# Mutating a minibinder against a DUF7718 domain-containing protein

The target is a DUF7718 domain-containing protein from Chloroflexota, or possibly one domain of it.

Target sequence: MTEREFLIYLDPETRLCRYRHYHVSDGKEITEFRIQLEVLVKGEWYAVVRYDTAHGTPHRDILHPNGEQTKDWFEGYSVADVLTIGQSDIMENWPSYRDRFIKEMKK

Starting binder sequence: MKLFAKVSRDDETETYELYFYRSKNGEYTPVIIIEFSKGIDFDDIDDFIKDLMKLYNIRSSDDDDDEEELEKAIKELIKKVLKYLMR

Co-folded model of the target and the binder:
């Protein structure tokens, strides 16, 4: 069993947005993961969207500044497929996720 | 475009920081910053840098002054980084 944890800054010049990654592998496939987009606002890091395997079924959480969240379940998908979907979603859409979260904070 | 790599270790947190910079007209701009906290040691990071630089050297033969083309190349490198780190 191998654990790996790292983060990648998505805006390396300003370092306000980052992809945080955690997974467990059995040597053949990833069996658990937690990946999320984080944004730095007023000195604090907030999770904005998360994909993970907690509770046995892969799912996505859309997180909001007021503490509310929307959970979307990927029933029938493999762990590896959802990890790929989540990585692609975050890498392509992080500016939109960031802008939504910041806009919601300014209400 | 020339790509430079810098690795540093934060002894207090036992993390490795990997920076990739591009150099153009004497100006250094970070293009990839990765922070490793678990499951990577120094020998692994060195091998990772060598593999990534080999892949990037193929692309660095391109003249990529175009900002849109640079952004695309960075996205492709990040995809390869992620794929490598899933191994």
């Amino acid at each position: 069993m191998t654990e790996r944890e790292f983060l990648i800054y998505l805006d390396p010049e300003t370092r306000l947005c980052r992809y945080r990654h955690y997974h467990v592998s059995d040597g053949k496939e990833i069996t658990e993961f937690r990946i999320q987009l984080e944004v730095l606002v007023k000195g604090e890091w907030y999770a904005v969207v998360r994909y993970d395997t907690a509770h046995g079924t892969p799912h996505r959480d859309i997180l909001h500044p007021n503490g509310e969240q929307t959970k979307d379940w990927f029933e029938g998908y493999s762990v590896a497929d959802v990890l790929t979907i989540g990585q692609s979603d975050i890498m392509e859409n992080w500016p939109s996720y960031r802008d939504r979260f910041i806009k919601e904070m300014k209400k | 475009m020339k790509l430079f790599a810098k690795v540093s270790r934060d002894d207090e947190t036992e993390t490795y920081e990997l920076y990739f910079y591009r150099s153009k007209n004497g100006e250094y701009t970070p293009v990839i910053i990765i922070e490793f906290s678990k499951g990577i040691d120094f020998d692994d990071i060195d091998d990772f840098i060598k593999d990534l630089m080999k892949l990037y050297n193929i692309r660095s033969s391109d003249d990529d002054d175009d900002e849109e083309e640079l952004e695309k190349a960075i996205k492709e490198l990040i995809k390869k980084v992620l794929k490598y780190l899933m191994r």

All structures and binding outcomes here are computed predictions, not measurements.

## 1. I34T

The binder's I34, in its third strand, rests against the target's F6 and I8. Is I34T predicted to favour binding or disfavour it?

It strongly disfavours it. T34 hydrogen-bonds to the backbone of the target's L7 but loses both hydrophobic contacts, and the pose shifts. The smaller, polar threonine may leave too little nonpolar surface to hold this particular binder in place. The starting design remains the parent sequence, the best so far and the basis for the next mutant.

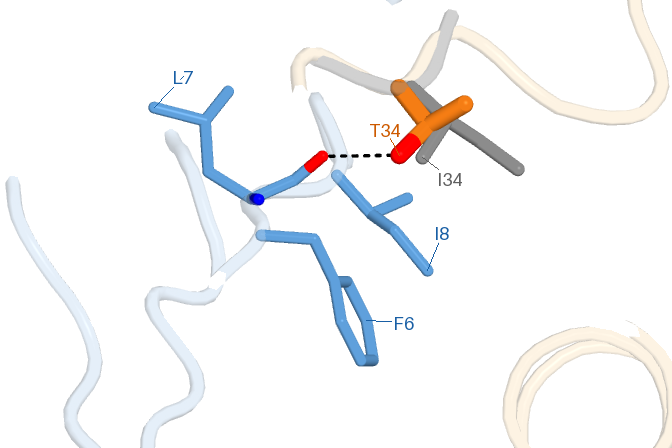
The binder's I34T beside the target's F6, L7 and I8, with the old side chain gray, the new one orange and target residues blue. These views use one predicted model apiece and draw its polar contacts as dashes; some don't hold up in repeat predictions, and the text doesn't count them.

## 2. P30Y and K38L

In the binder's third strand, P30 touches the target's P12 and E13, while K38 lies against E3 and E5 and forms a salt bridge with E3. Are P30Y and K38L together likely to hurt the interaction?

Yes, they likely hurt it, and both are dropped. Y30 adds a backbone hydrogen bond to the target's E13. L38 keeps its backbone pairing with the target's E5 but cannot form the salt bridge. Losing a positive charge beside these glutamates is a plausible cause, though neither mutation is tested alone.

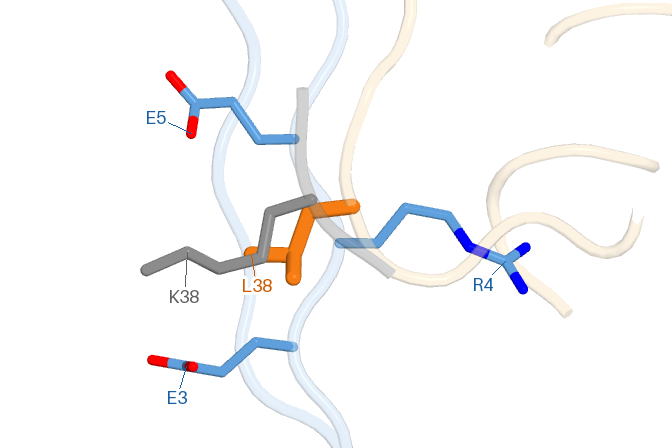
The binder's K38L with the target's E3, R4 and E5.

## 3. I40F

The binder's I40, in the loop after the third strand, leans on the target's R4. Would the I40F mutant be expected to bind more weakly than the parent sequence, or more strongly?

Probably neither; they are roughly equal, and I40 stays. The larger ring reaches the target's F6 as well as R4, but the binder's I34 and F36 lose touch with F6. The gain and the losses may cancel.

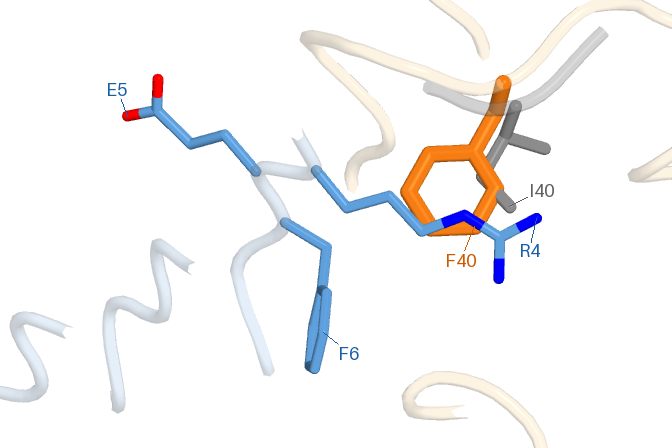
The binder's I40F with the target's R4, E5 and F6.

## 4. I32V

The binder's I32, in the third strand, only grazes the target's P12. Does I32V strengthen the binder's predicted hold?

No, it stays roughly where it was, and the mutation is not kept. V32 brushes the target's I8 and P12. Valine is also hydrophobic and well suited to strands, so the slight shortening probably matters little.

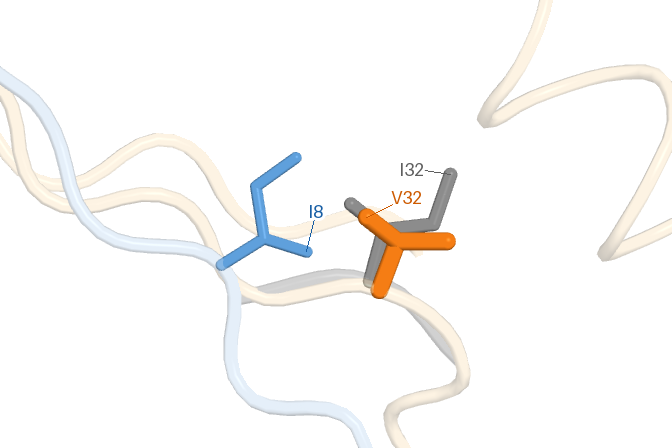
The binder's I32V near the target's I8.

## 5. I33L and L82Q

The binder's strand residue I33 pairs its backbone with the target's Y9 and contacts Y9, P12 and R15. Its L82, in the second helix, nestles among the target's F6, I8, Y19, Q87 and M91. Would I33L with L82Q be expected to disrupt binding?

Yes, predicted binding suffers, and the parent sequence stands. L33 gives up the target's P12, while Q82 retains only I8. A polar amide in a largely hydrophobic patch seems the likelier problem, but the two effects cannot be separated.

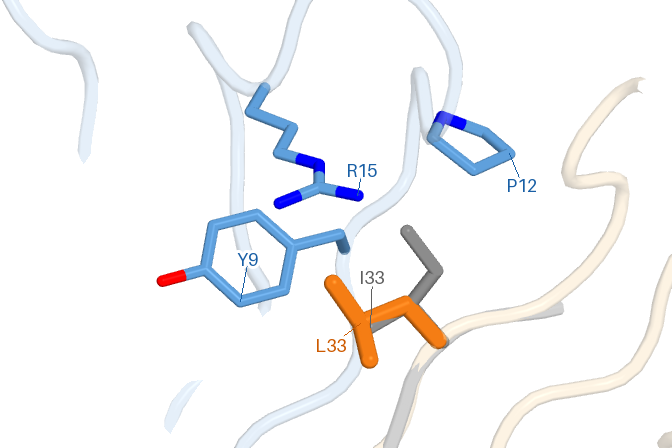
The binder's I33L with the target's Y9, P12 and R15.

## 6. F36M and L85K

The binder's F36, in the third strand, and L85, in the second helix, both touch the target's F6. L85 also makes a backbone hydrogen bond to the target's R4. Do F36M and L85K favour binding in the model, or disfavour it?

They disfavour it heavily and are discarded. M36 still meets the target's F6, but K85 and the binder's I34 no longer do. Although the bond to R4 survives, lysine brings a positive charge near that arginine. This could contribute, as could removing the binder's aromatic ring at 36.

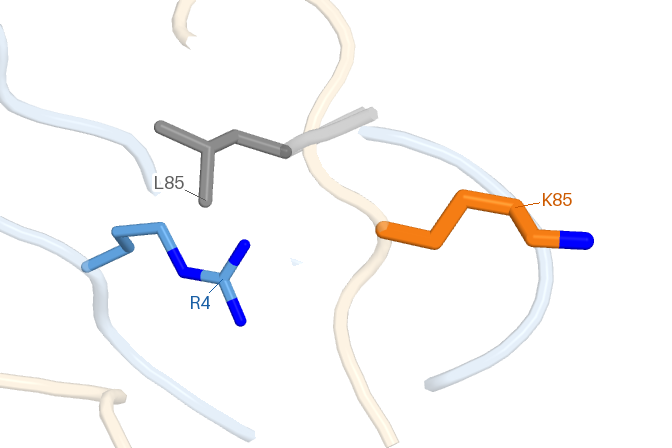
The binder's L85K beside the target's R4, with the old binder superimposed on the new pose.

## 7. L85F

The binder's L85 sits against the target's F6, with its backbone bonded to R4. Is L85F likely to hurt the interaction?

No, it should actually help, and this mutant becomes the parent sequence. F85 keeps both contacts, and the binder's M86 now reaches the target's L83. The ring may fill the space beside the target's F6 better while the binder has isoleucine at 40.

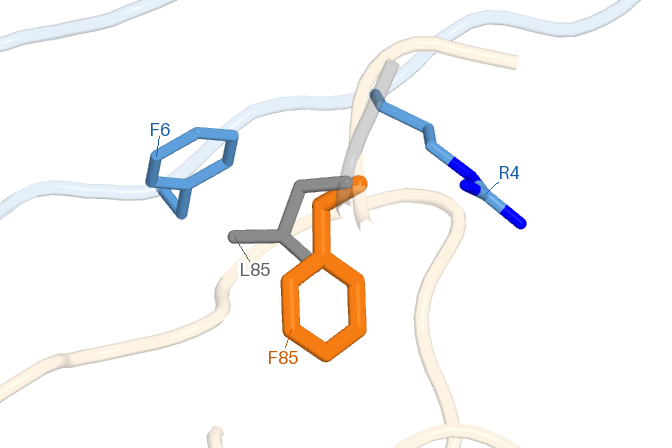
The binder's L85F with the target's R4 and F6.

## 8. Y19N

The binder's Y19, in its second strand, makes only glancing contact with the target's R15. Would the Y19N mutant be predicted to bind more weakly or more strongly?

Most likely neither, so Y19 is retained. N19 has no lasting contact with the target, but the binder's E17 forms a salt bridge with R15 and its I33 settles against that arginine. The tyrosine apparently contributes little that these cannot replace.

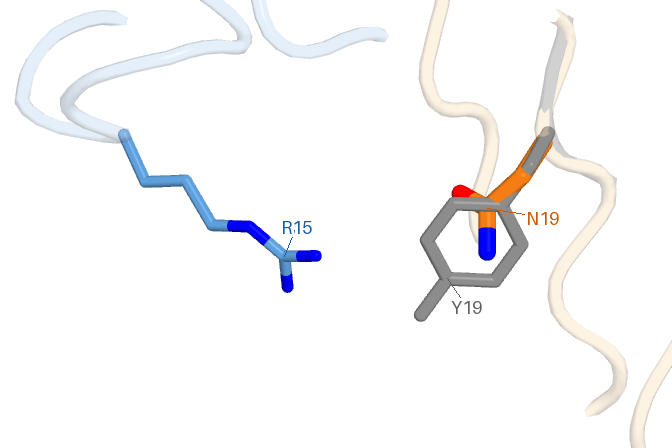
The binder's Y19N near the target's R15.

## 9. I32K

In the current parent sequence, I32 lightly brushes the target's I8 and P12. Does I32K strengthen the predicted grip?

No, predicted binding gets much weaker, and the mutation is rejected. The mutant has no reliable pose, so its contacts cannot be interpreted. Since valine is tolerated here, the position may need a nonpolar side chain, perhaps to support the binder's own fold.

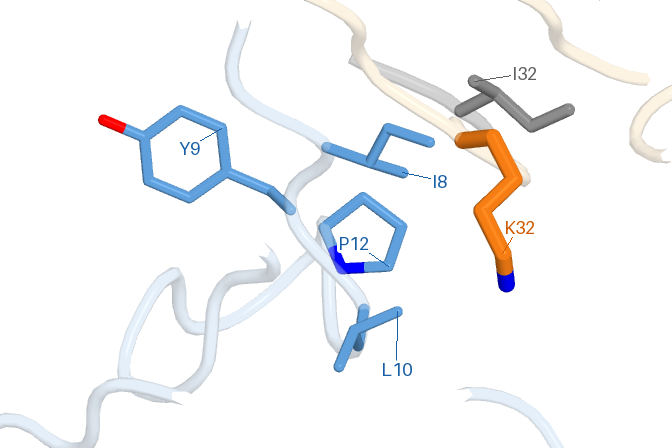
The binder's I32K with the target's I8, Y9, L10 and P12.

## 10. K75M

The binder's K75, in the second helix, only just reaches the target's E92. Would K75M disrupt binding in the model?

No, binding looks undisturbed, and the parent sequence keeps K75. M75 lies against the target's M91 instead. Trading a marginal contact between opposite charges for a hydrophobic one seems to be an even exchange.

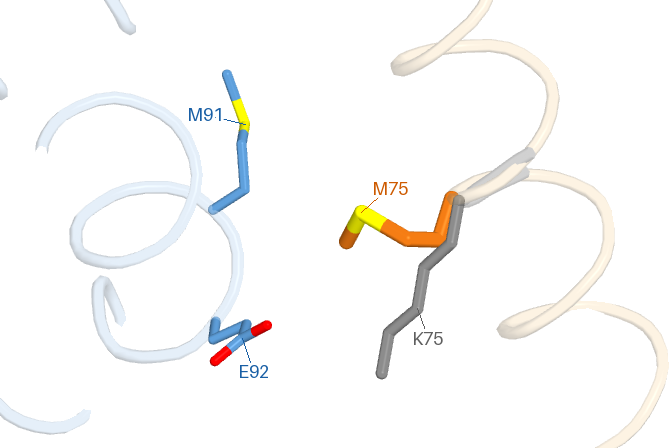
The binder's K75M with the target's M91 and E92.

## 11. Y84W

The binder's Y84, late in the second helix, skims the target's R4. Is Y84W expected to favour binding or disfavour it?

Neither, it seems, and Y84 stays. W84 is just as loosely associated with the target's R4, so the larger ring probably finds no extra surface to cover.

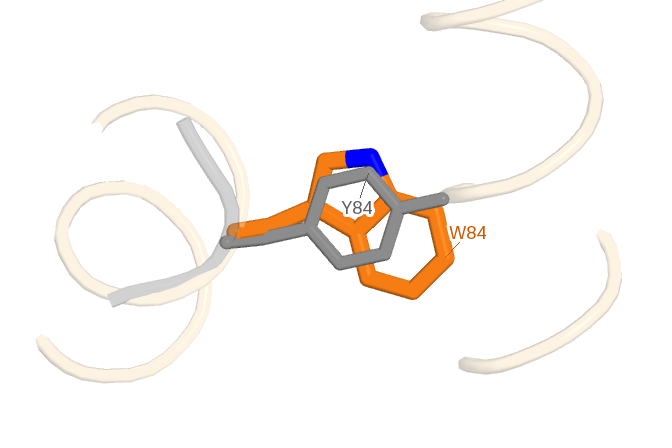
The binder's Y84W, with no target residue close enough to be drawn.

## 12. I40L

The binder's loop residue I40 still rests on the target's R4. Is I40L likely to hurt the interaction?

Yes, it likely hurts a great deal, and it is dropped. L40 scarcely reaches the target's R4, and the binder's neighbouring G39 loses its backbone hydrogen bond to that residue. Leucine is the same size as isoleucine but branches differently, suggesting that this loop needs the right shape as well as hydrophobicity.

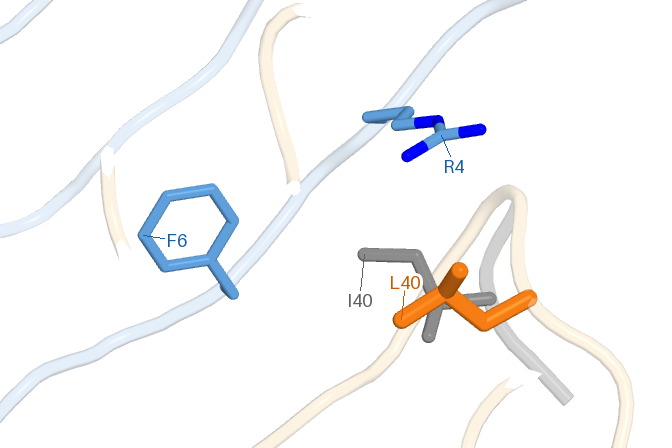
The binder's I40L with the target's R4 and F6.

## 13. I40F and F85A

The binder's I40 contacts the target's R4, while its F85 touches F6 and makes a backbone hydrogen bond to R4. Would a mutant with I40F and F85A be expected to bind more weakly than the parent sequence, or more strongly?

More strongly, most likely, and both mutations are carried forward. F40 spans the target's R4 and F6, and A85 keeps both contacts of the residue it replaces. I40F made no clear difference when the binder had L85, so alanine may leave room that the new ring needs. F85A is not tested alone, and the credit belongs to the pair.

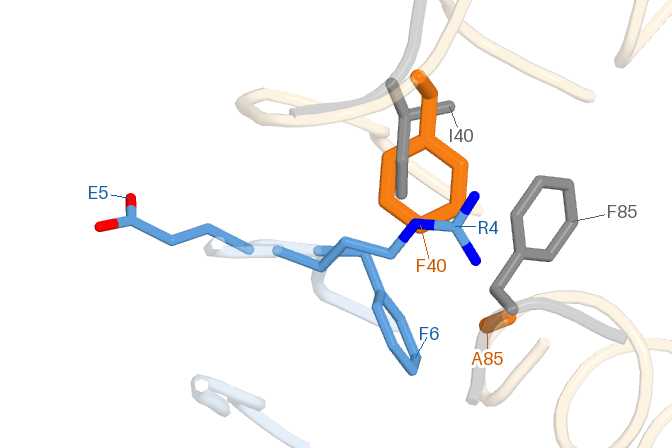
The binder's F85A and I40F with the target's R4, E5 and F6.

## 14. E35Y and F40E

The binder's E35, in the third strand, lies against the target's L7 and pairs with its backbone. The binder's F40 covers the target's R4 and F6. Do E35Y and F40E strengthen the predicted hold?

No, it weakens sharply, and neither is kept. No trustworthy pose emerges. Glutamate might seem a good partner for the target's R4, but it removes a ring from beside F6. The bulky tyrosine at 35 could also be responsible.

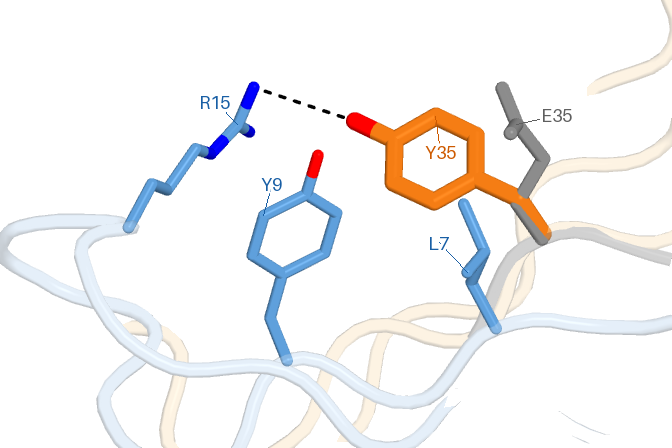
The binder's E35Y with the target's L7, Y9 and R15.

## 15. I34T

The binder's I34 touches the target's F6 and I8, now in a parent sequence carrying F40 and A85. Would I34T be expected to disrupt binding here?

No, binding looks undisturbed, though I34 is retained. T34 keeps contact with the target's I8, which the binder's L82 now also reaches. The same mutation was very costly in the starting design. Perhaps F40 now secures the target's F6 well enough to make the binder less dependent on I34.

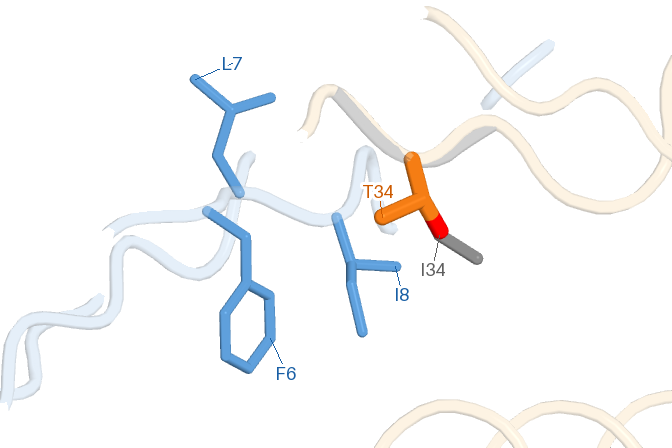
The binder's I34T with the target's F6, L7 and I8.

## 16. I32V and A85Y

The binder's I32 grazes the target's I8 and P12, and its A85 touches F6 and bonds to R4 through the backbone. Are I32V and A85Y predicted to favour binding or disfavour it?

They strongly disfavour it, leaving the parent sequence unchanged. V32 brushes only the target's P12. Y85 loses the hydrogen bond and makes just faint contact with the target's R4, F6 and H23, while the binder's M86 leaves H21. I32V was harmless in an earlier parent, so suspicion falls on tyrosine, which may compete with F40 for space.

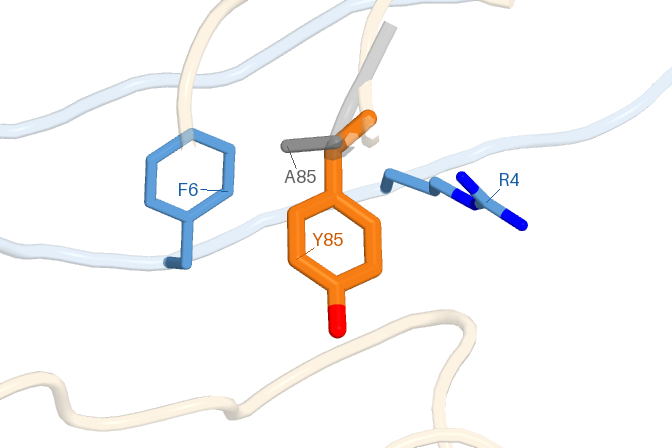
The binder's A85Y with the target's R4 and F6.

## 17. K38Y and A85L

The binder's K38 forms a salt bridge with the target's E3 and pairs its backbone with E5, while its A85 meets R4 and F6. Are K38Y and A85L likely to hurt the interaction?

Yes, probably severely, and both are discarded. L85 keeps alanine's contacts, but Y38 has no stable partner on the target. The binder's S37 and G39 also lose their hydrogen bonds to the target's E5 and R4. This end of the strand appears to peel away. Leucine at 85 was tolerated alongside F40 earlier, making K38Y the likelier cause.

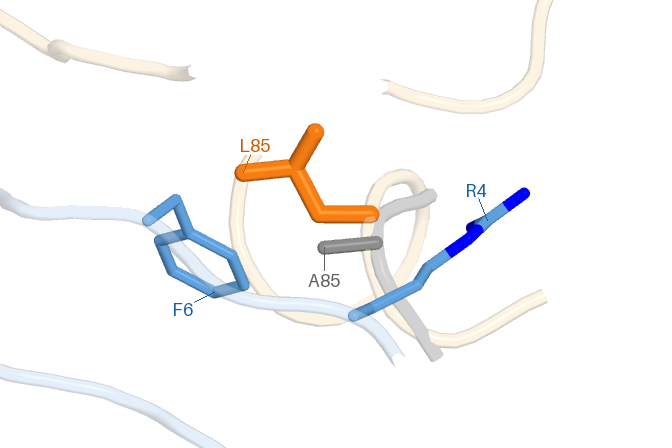
The binder's A85L with the target's R4 and F6.

## 18. P30L

The binder's P30, early in the third strand, sits against the target's P12. Would the P30L mutant be predicted to bind more weakly or more strongly?

More strongly, most likely, and P30L is kept. L30 still touches the target's P12. Elsewhere, the binder's K75 gains a salt bridge with the target's E92, and its T29 lets go of E13. These contacts do not clearly explain the gain, though replacing proline may let the strand adopt a more favourable shape.

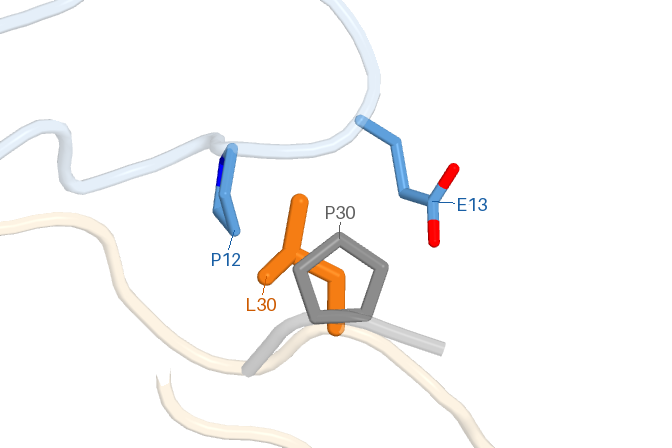
The binder's P30L with the target's P12 and E13.

## What this target wants from a binder

The best design carries P30L, I40F and L85A relative to the start. It is predicted to bind far better, with a confidently modelled interface.

Final binder sequence: MKLFAKVSRDDETETYELYFYRSKNGEYTLVIIIEFSKGFDFDDIDDFIKDLMKLYNIRSSDDDDDEEELEKAIKELIKKVLKYAMR

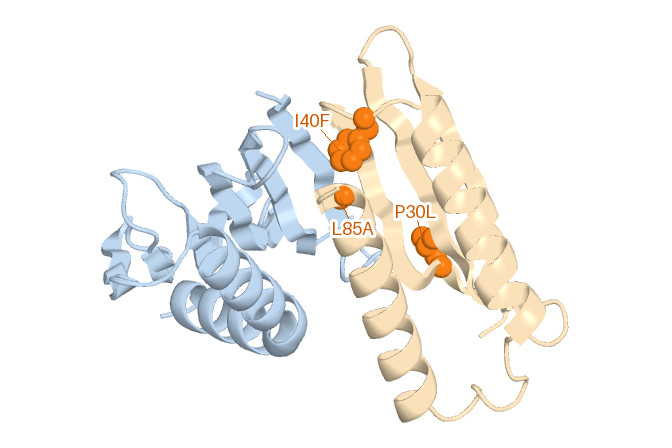
The final complex, with the target pale blue, the binder pale orange and side chains that differ from the start as orange spheres.

The predictions favour a binder strand that pairs with the target's own, joining binder I33 to target Y9, E35 to L7, and S37 and K38 to E5. Lysine suits position 38, where it meets the target's E3; both mutants that replace it fare worse, although each carries a second mutation. Leucine is preferred to proline at binder position 30, and a nonpolar residue to lysine at 32.

They also favour hydrophobic cover around the target's F6. The binder's L82 contacts the target's F6, Y19 and Q87, with I78 on M91 and M86 on H21, I30 and L83. Binder positions 40 and 85 are best chosen together: phenylalanine at 40 with alanine at 85 does best, while backbone hydrogen bonds from G39, A85 and R87 hold the target's R4. Isoleucine is the safer choice at binder position 34, as threonine's cost depends on the surrounding sequence.

The predictions argue against leucine at binder position 40 and, less certainly because they come from double mutants, against glutamate at 40, glutamine at 82, and lysine or tyrosine at 85. The substitutions tried at the binder's peripheral positions 19, 75 and 84 make little predicted difference.